# A minibinder against a bacterial STAS domain-containing protein

The binder covers a surface of this bacterial STAS domain-containing protein made up of a helix, the loop leading into it, a nearby strand and loop, and part of a later helix. The 67-residue minibinder meets this surface mainly with its second and third helices. Every structure and binding outcome described here is computed rather than measured.

Target sequence: MRGQIPILRIGPTLLTTVHIDLRDAVADAFQEDVLEAIEKTGSTGLLIDISGLDTVDSYVARIVAETGRMAKLMGTSTVLVGMRPEVSATLIRMGYAMEGVRTALNVDDGLELLGHVVPKRRGT

Starting binder: SEEEALLRRLTEGATEGERRYARQVLAAARKLGVEITPEAIRKAALIALDAYDNHNPRYPELKARVQ

Folding the sequences together gives this model.
């Protein structure tokens, strides 16, 4: 269960791409992996890319939000990227607020939010 | 319709991408059985603005308008 969702480091920021459902032991392992990585690396940013998920139910949304809140307690800012319209609609249906988690369209925008200098492809 | 009028007001000055995303969110929400209330429309506009242009100087004003 641990290590099933890879976590990469980009300078002071951790990047993780969620491509599988976060259920039961997988969800617990994911949160443990993220928190351990923050503690070990001292990273100040966490970027969660969910663009690989077609749909998100209330359980997965809760796990993502909880992970962001836990990271915030450790001094780490979390950005969620890659929300397809169907995912955003699910969040509206549930009345779920992603307090303490910011959002961006893609990884590049998320990195910019976290203070990285990102090469621009279109305008400024 | 009143739905489209409210969305247009909330996304005044937004890019076409932001507006299109918000419409897609509302269409998906309708398919999930969500009643499209003014609150749902405000949330869709906010999500679109965050997702497409999170450094937009209009964002603090738009967020206040949605709340």
């Amino acid at each position: 269960m641990r290590g099933q969702i890879p976590i990469l480091r980009i300078g002071p920021t951790l990047l993780t791409t969620v491509h599988i459902d976060l259920r039961d032991a997988v969800a617990d392992a994911f949160q443990e992996d993220v928190l351990e990585a923050i503690e070990k690396t001292g990273s100040t940013g966490l970027l969660i890319d969910i663009s690989g998920l077609d749909t998100v139910d209330s359980y997965v949304a809760r796990i993502v939000a909880e992970t962001g809140r836990m990271a915030k307690l450790m001094g780490t800012s979390t950005v969620l990227v890659g929300m397809r319209p169907e995912v955003s609609a699910t969040l509206i249906r549930m009345g779920y607020a992603m307090e303490g988690v910011r959002t961006a369209l893609n990884v590049d925008d998320g990195l910019e939010l976290l203070g990285h200098v990102v090469p621009k492809r279109r305008g400024t | 319709s009143e739905e489209e009028a409210l969305l247009r007001r909330l996304t005044e000055g937004a890019t076409e991408g932001e507006r299109r995303y918000a419409r897609q969110v509302l269409a998906a929400a309708r398919k999930l059985g969500v009643e499209i209330t003014p609150e749902a429309i405000r949330k869709a506009a906010l999500i679109a603005l965050d997702a497409y242009d999170n450094h937009n100087p209009r964002y603090p004003e738009l967020k206040a308008r949605v709340q």

Each candidate makes substitutions in the working design, the best binder up to that point.

## The target's Leu105 and the helix after Met83

The first candidate changes Ala51 to Val in binder helix 3, for a predicted gain. Both residues hydrogen-bond through their backbone to the backbone of target Leu105, but valine also rests against that leucine. This added nonpolar contact probably supports the backbone pairing. Val51 enters the working design.

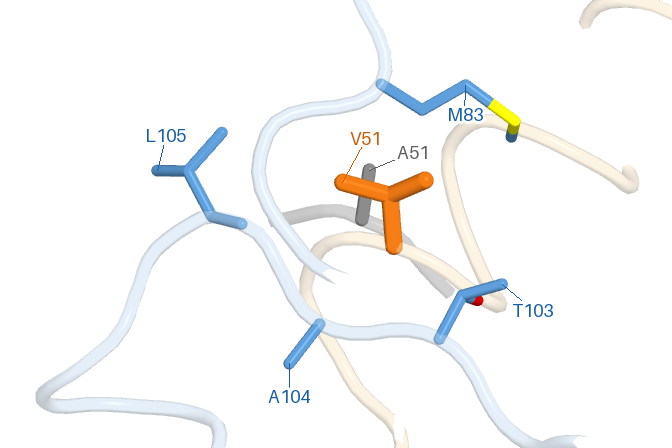
Ala51 to Val, with the old side chain in gray, the new one in orange, and target Met83, Thr103, Ala104 and Leu105 in blue. Only one of the repeated predictions is pictured each time, with dashes for its possible hydrogen bonds; the text follows the consensus of the predictions, so the two can differ.

Tyr21 to Thr, Val25 to Thr and Leu32 to Phe, all in helix 2, together rank far lower. In the working design, Tyr21 hydrogen-bonds to target Ser88 and the Met83 backbone, Val25 lies against target Pro85, Ser88 and Ala89, and Leu32 meets target Ala89 and Arg93. The candidate cannot be placed reliably on the target, so its contacts are unknown and no single substitution can be blamed.

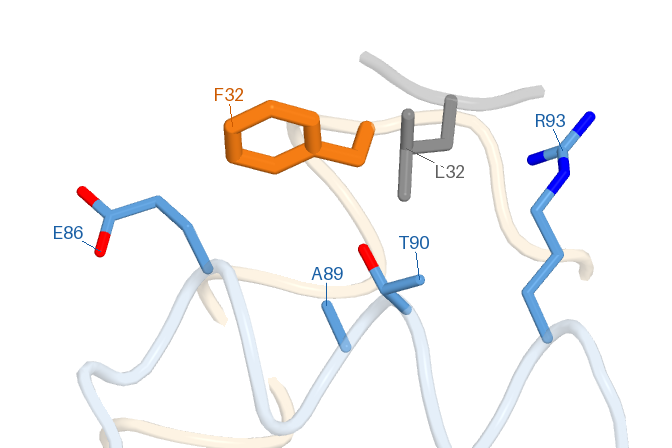
Leu32 to Phe beside target Glu86, Ala89, Thr90 and Arg93.

Pairing Tyr21 to Glu with Asp50 to Gln gives a large predicted loss, again with no dependable model of the complex. Asp50, in helix 3, only grazes target Thr103, while Tyr21 supplies hydrogen bonds and a ring against target Pro85. Losing the tyrosine is the likelier cause, though the pair does not isolate it.

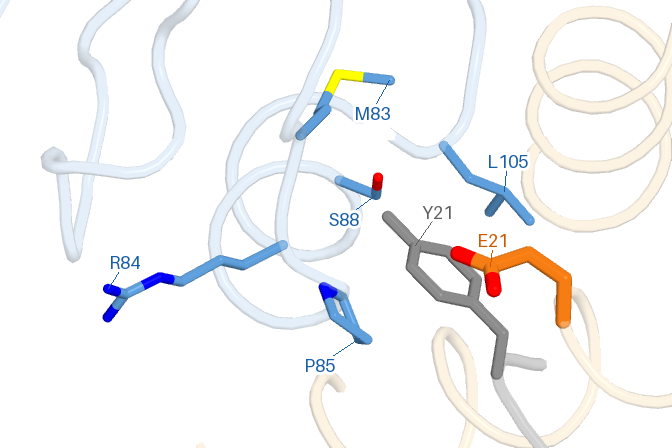
Tyr21 to Glu near target Met83, Arg84, Pro85 and Ser88.

## The two ends of the interface

With Ala40 to Val, Ala45 to Val and Asn54 to Ile, all in helix 3, the next candidate comes out ahead in the prediction. Val40 sits against target Ile92, which alanine hardly reaches, while position 45 has no lasting contact either way. Asn54 hydrogen-bonds to the target Thr103 backbone and touches Leu113; isoleucine gives up that bond and spreads over target Asp109, Glu112 and Leu113.

Nearby, binder Val51 gains a backbone hydrogen bond to target Thr103, binder Asp53 a salt bridge with target Arg102, and binder His55 a hydrogen bond to target Asp109. Fuller packing at both ends of helix 3 may explain the result, but the credit belongs to the set, and all three substitutions are kept.

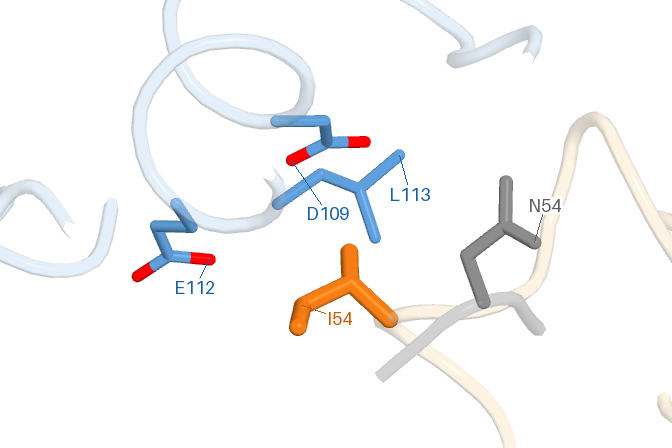
Asn54 to Ile against target Asp109, Glu112 and Leu113, with the old binder laid onto the new pose.

A candidate carrying Leu32 to Gln and Asp53 to Ser outperforms the working design in silico. Leu32 lies against target Ala89, Thr90 and Arg93. Glutamine keeps the Ala89 contact and hydrogen-bonds to target Thr90, Arg93 and the Glu86 backbone, so its amide seems well suited to this polar patch. Ser53 loses the salt bridge to target Arg102 and only brushes Thr103 and Leu113, and binder Asp50 loses a backbone hydrogen bond to target Thr103. The glutamine's bonds plausibly outweigh these losses. Both substitutions carry forward.

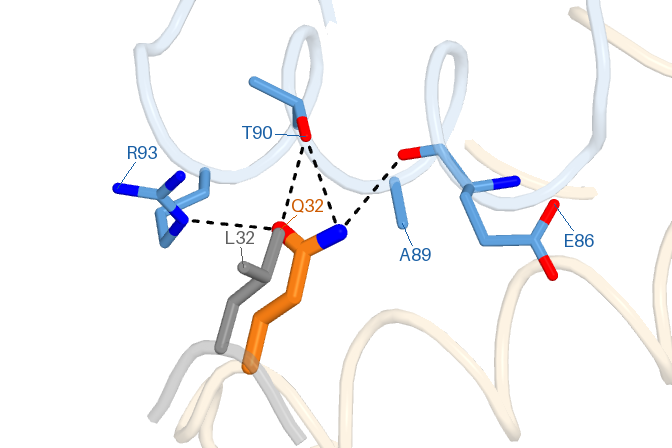
Leu32 to Gln among target Glu86, Ala89, Thr90 and Arg93.

Lys43 to Gln with Ile54 to Gln leaves the ranking about the same. Either residue at position 43, in helix 3, leans on target Ile92. Gln54 keeps target Asp109 and Leu113 but loses the contacts Ile54 now makes with target Glu112 and His116, suggesting that those add little. Neither substitution is adopted.

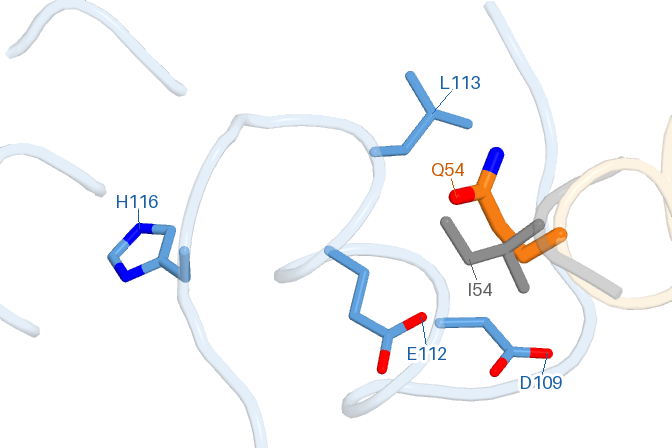
Ile54 to Gln beside target Asp109, Glu112, Leu113 and His116.

## The target helix from Pro85 to Arg93

Changing Ile47 to Trp, midway along helix 3, makes no clear predicted difference. Isoleucine touches target Ser88 and Ile92, and the larger ring also reaches Met83, Leu91 and Met98. Binder Asp50 and Ser53 gain hydrogen bonds to target Thr103 and Arg102, respectively. The contacts do not explain why this broader interface brings no advantage, and Ile47 stays.

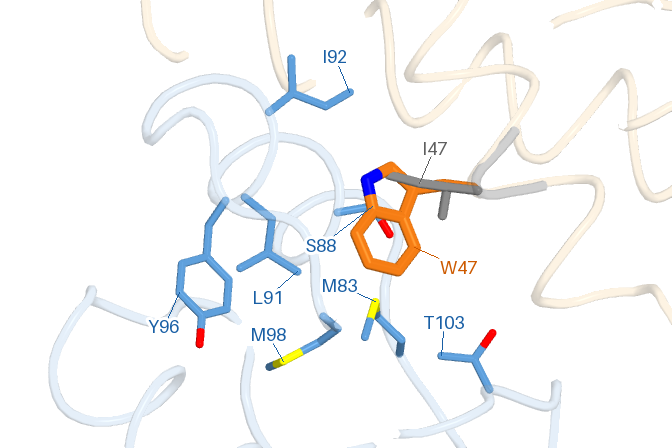
Ile47 to Trp among target Met83, Ser88, Leu91, Ile92 and Met98.

The combination of Val25 to Tyr, Lys43 to Ile and Val51 to Leu is expected to hurt badly, and yields no trustworthy bound arrangement. Val25 fits against target Pro85, Ser88 and Ala89, Lys43 against target Ile92, and Val51 where the two backbones pair. Larger side chains at 25 or 51 may hold the proteins apart, but the effects cannot be separated.

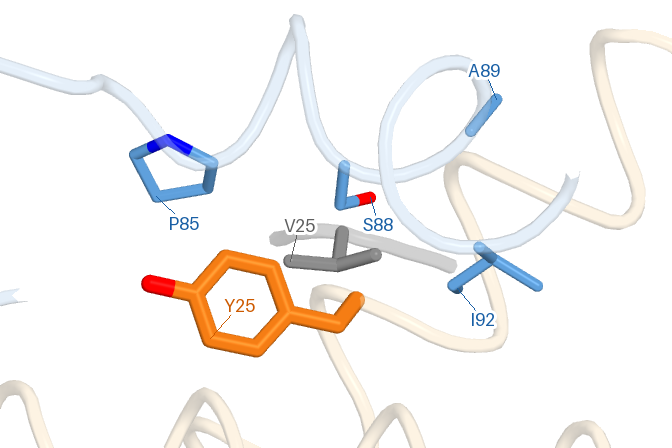
Val25 to Tyr near target Pro85, Ser88, Ala89 and Ile92.

Gln24 to Gly, in helix 2, together with Ile47 to Thr ranks about level with the working design. Glycine nearly loses the glutamine's contact with target Pro85. Threonine leaves target Ile92 and only skims Met83 and Ser88. Neither original side chain appears essential, though both remain in the working design.

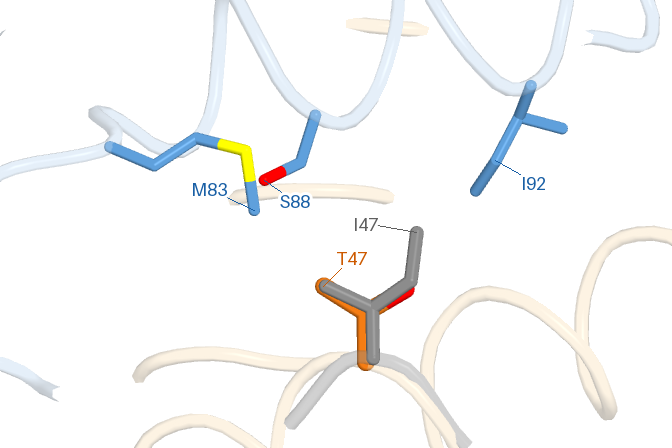
Ile47 to Thr beside target Met83, Ser88 and Ile92.

On its own, Tyr21 to Val comes out behind in the prediction. Valine makes no steady contact, losing the hydrogen bonds to target Met83 and Ser88 and the packing against Pro85. Binder Ala28 picks up target Pro85, but binder Val25 loses target Ala89, and binder Val51 loses its backbone bond to target Leu105. The tyrosine's reach and hydroxyl therefore seem to help seat both helices.

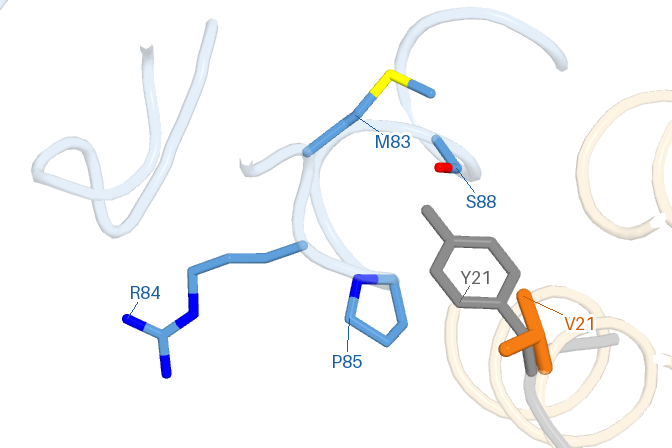
Tyr21 to Val near target Met83, Arg84, Pro85 and Ser88.

For Gln32 to Lys, the prediction is essentially unchanged. Lysine keeps the contact with target Ala89 and the hydrogen bond to Thr90, and trades the bonds to Arg93 and the Glu86 backbone for a salt bridge with Glu86. This target patch apparently accepts either long polar side chain. Gln32 stays.

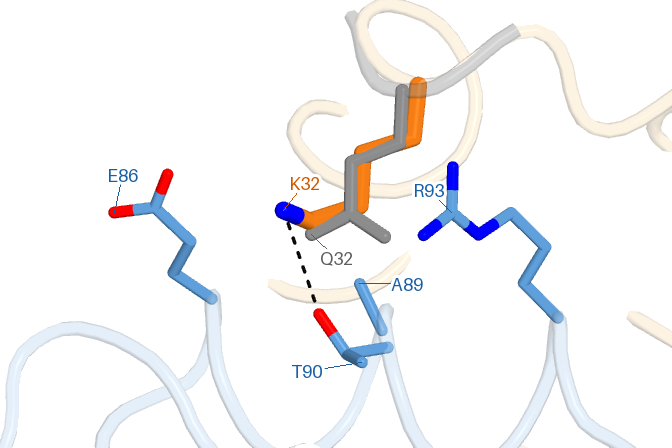
Gln32 to Lys among target Glu86, Ala89, Thr90 and Arg93.

## Along binder helix 3

A candidate with Ala44 to Leu, Ile54 to Thr and Pro57 to Thr roughly ties in silico and is not adopted. Position 44 only grazes target Ile92 with either side chain, and position 57, in the loop after the helix, has no steady contact before or after. Thr54 keeps target Glu112 and Leu113 but loses Asp109 and His116, and binder His55 no longer rests against target Asp109. This edge again looks tolerant.

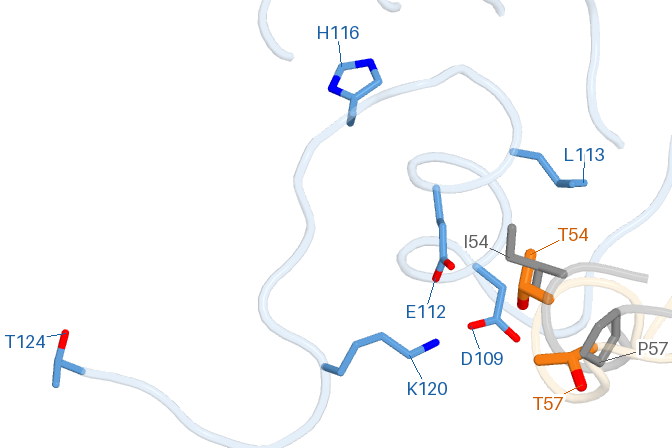
Ile54 to Thr and Pro57 to Thr with target Asp109, Glu112, Leu113, His116, Lys120 and Thr124.

Lys43 to Phe, Asp50 to Leu and Ser53 to His together underperform by a wide margin in silico. Phe43 meets target Ile92 as lysine does, Leu50 remains at the fringe of target Thr103, and His53 settles against target Leu113, which serine only brushes. These modest changes do not explain the loss. Replacing charged residues with hydrophobic ones may contribute.

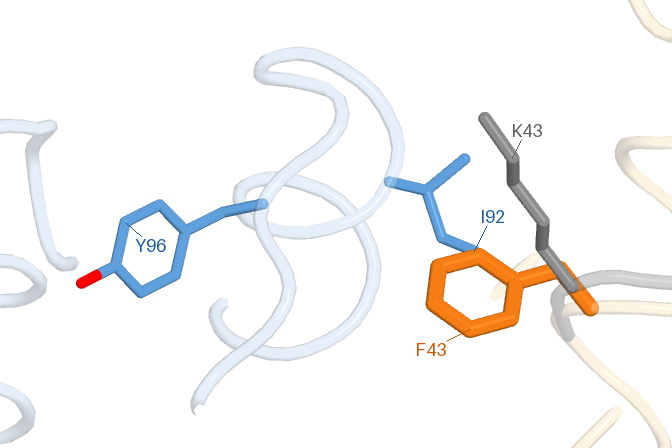
Lys43 to Phe beside target Ile92 and Tyr96.

Combining Lys43 to Arg, Ala44 to Leu and Tyr52 to Ala produces a large predicted loss. Arg43 leaves target Ile92 for Gly95 and a hydrogen bond to the Tyr96 backbone, while Leu44 scarcely reaches Ile92. Ala52 loses the tyrosine's contact with target Leu105, and binder His55 loses its packing with target Asp109. Since Leu44 also appears in a candidate that ties, suspicion falls on the redirected side chain at 43 or the missing ring at 52.

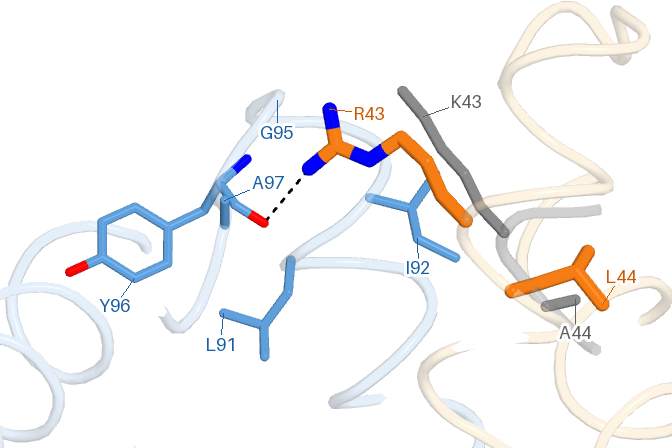
Lys43 to Arg and Ala44 to Leu near target Leu91, Ile92, Gly95 and Tyr96.

## Around the target's Ser88

Ile47 to His ranks about even with the working design, which keeps isoleucine. Histidine retains target Ser88 and Ile92, adding a hydrogen bond to Ser88 and a contact with Leu91, while binder Ser53 gains a bond to target Arg102. As with tryptophan, extra contacts here bring no predicted benefit.

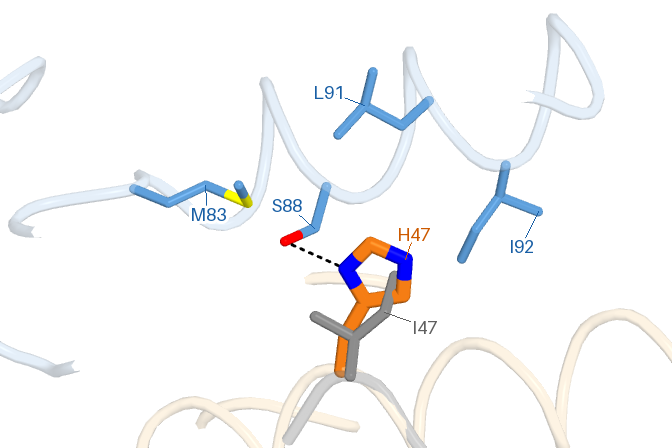
Ile47 to His among target Met83, Ser88, Leu91 and Ile92.

With Val25 to Ala, Ala29 to Tyr and Asp50 to Glu, the binder comes out far behind in the prediction. Ala25 keeps target Pro85 but loses Ser88 and Ala89. Where Ala29 in helix 2 hardly meets target Ala89, tyrosine covers Ser88, Ala89 and Ile92 and hydrogen-bonds to Ser88. Glu50 bonds to the target Thr103 backbone. Meanwhile, binder Tyr21 loses its bond to target Ser88, and binder Gln32 loses its contact with target Ala89 and its bond to Thr90. The new ring may displace more useful interactions, though its effect is not isolated.

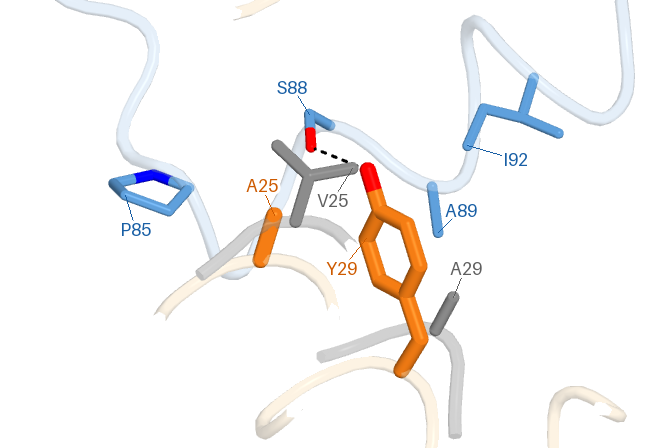
Val25 to Ala and Ala29 to Tyr against target Pro85, Ser88, Ala89 and Ile92.

## The whole interface

The best design carries Leu32 to Gln, Ala40 to Val, Ala45 to Val, Ala51 to Val, Asp53 to Ser and Asn54 to Ile. It ranks far higher than the start, and its interface is predicted with confidence.

Final binder: SEEEALLRRLTEGATEGERRYARQVLAAARKQGVEITPEVIRKAVLIALDVYSIHNPRYPELKARVQ

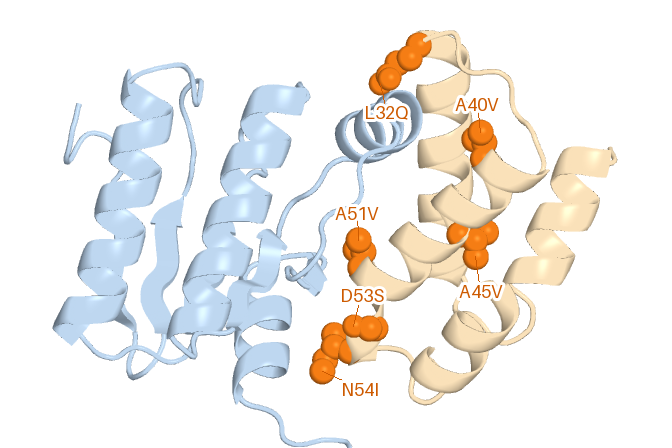
The final complex, with the target in pale blue, the binder in pale orange, and side chains that differ from the start as orange spheres.

On binder helix 2, the predictions favor tyrosine at 21, bonded to target Met83 and Ser88, and a long polar side chain, glutamine or lysine, at 32 beside target Glu86 and Thr90. On helix 3 they favor valine at 51, combining backbone pairing with nonpolar contact at target Leu105. Grouped substitutions suggest, less firmly, Val25 against the target helix, Val40 and a flexible lysine or glutamine at 43 over target Ile92, and Tyr52 against target Leu105.

Binder positions 47 and 54 accept varied side chains, and adding contacts at 47 is not expected to help. The clearest change to avoid is replacing Tyr21. The predictions also disfavor the combinations that put bulky rings at binder position 25 or 29, make 43 hydrophobic, replace Asp50, or remove the ring at 52.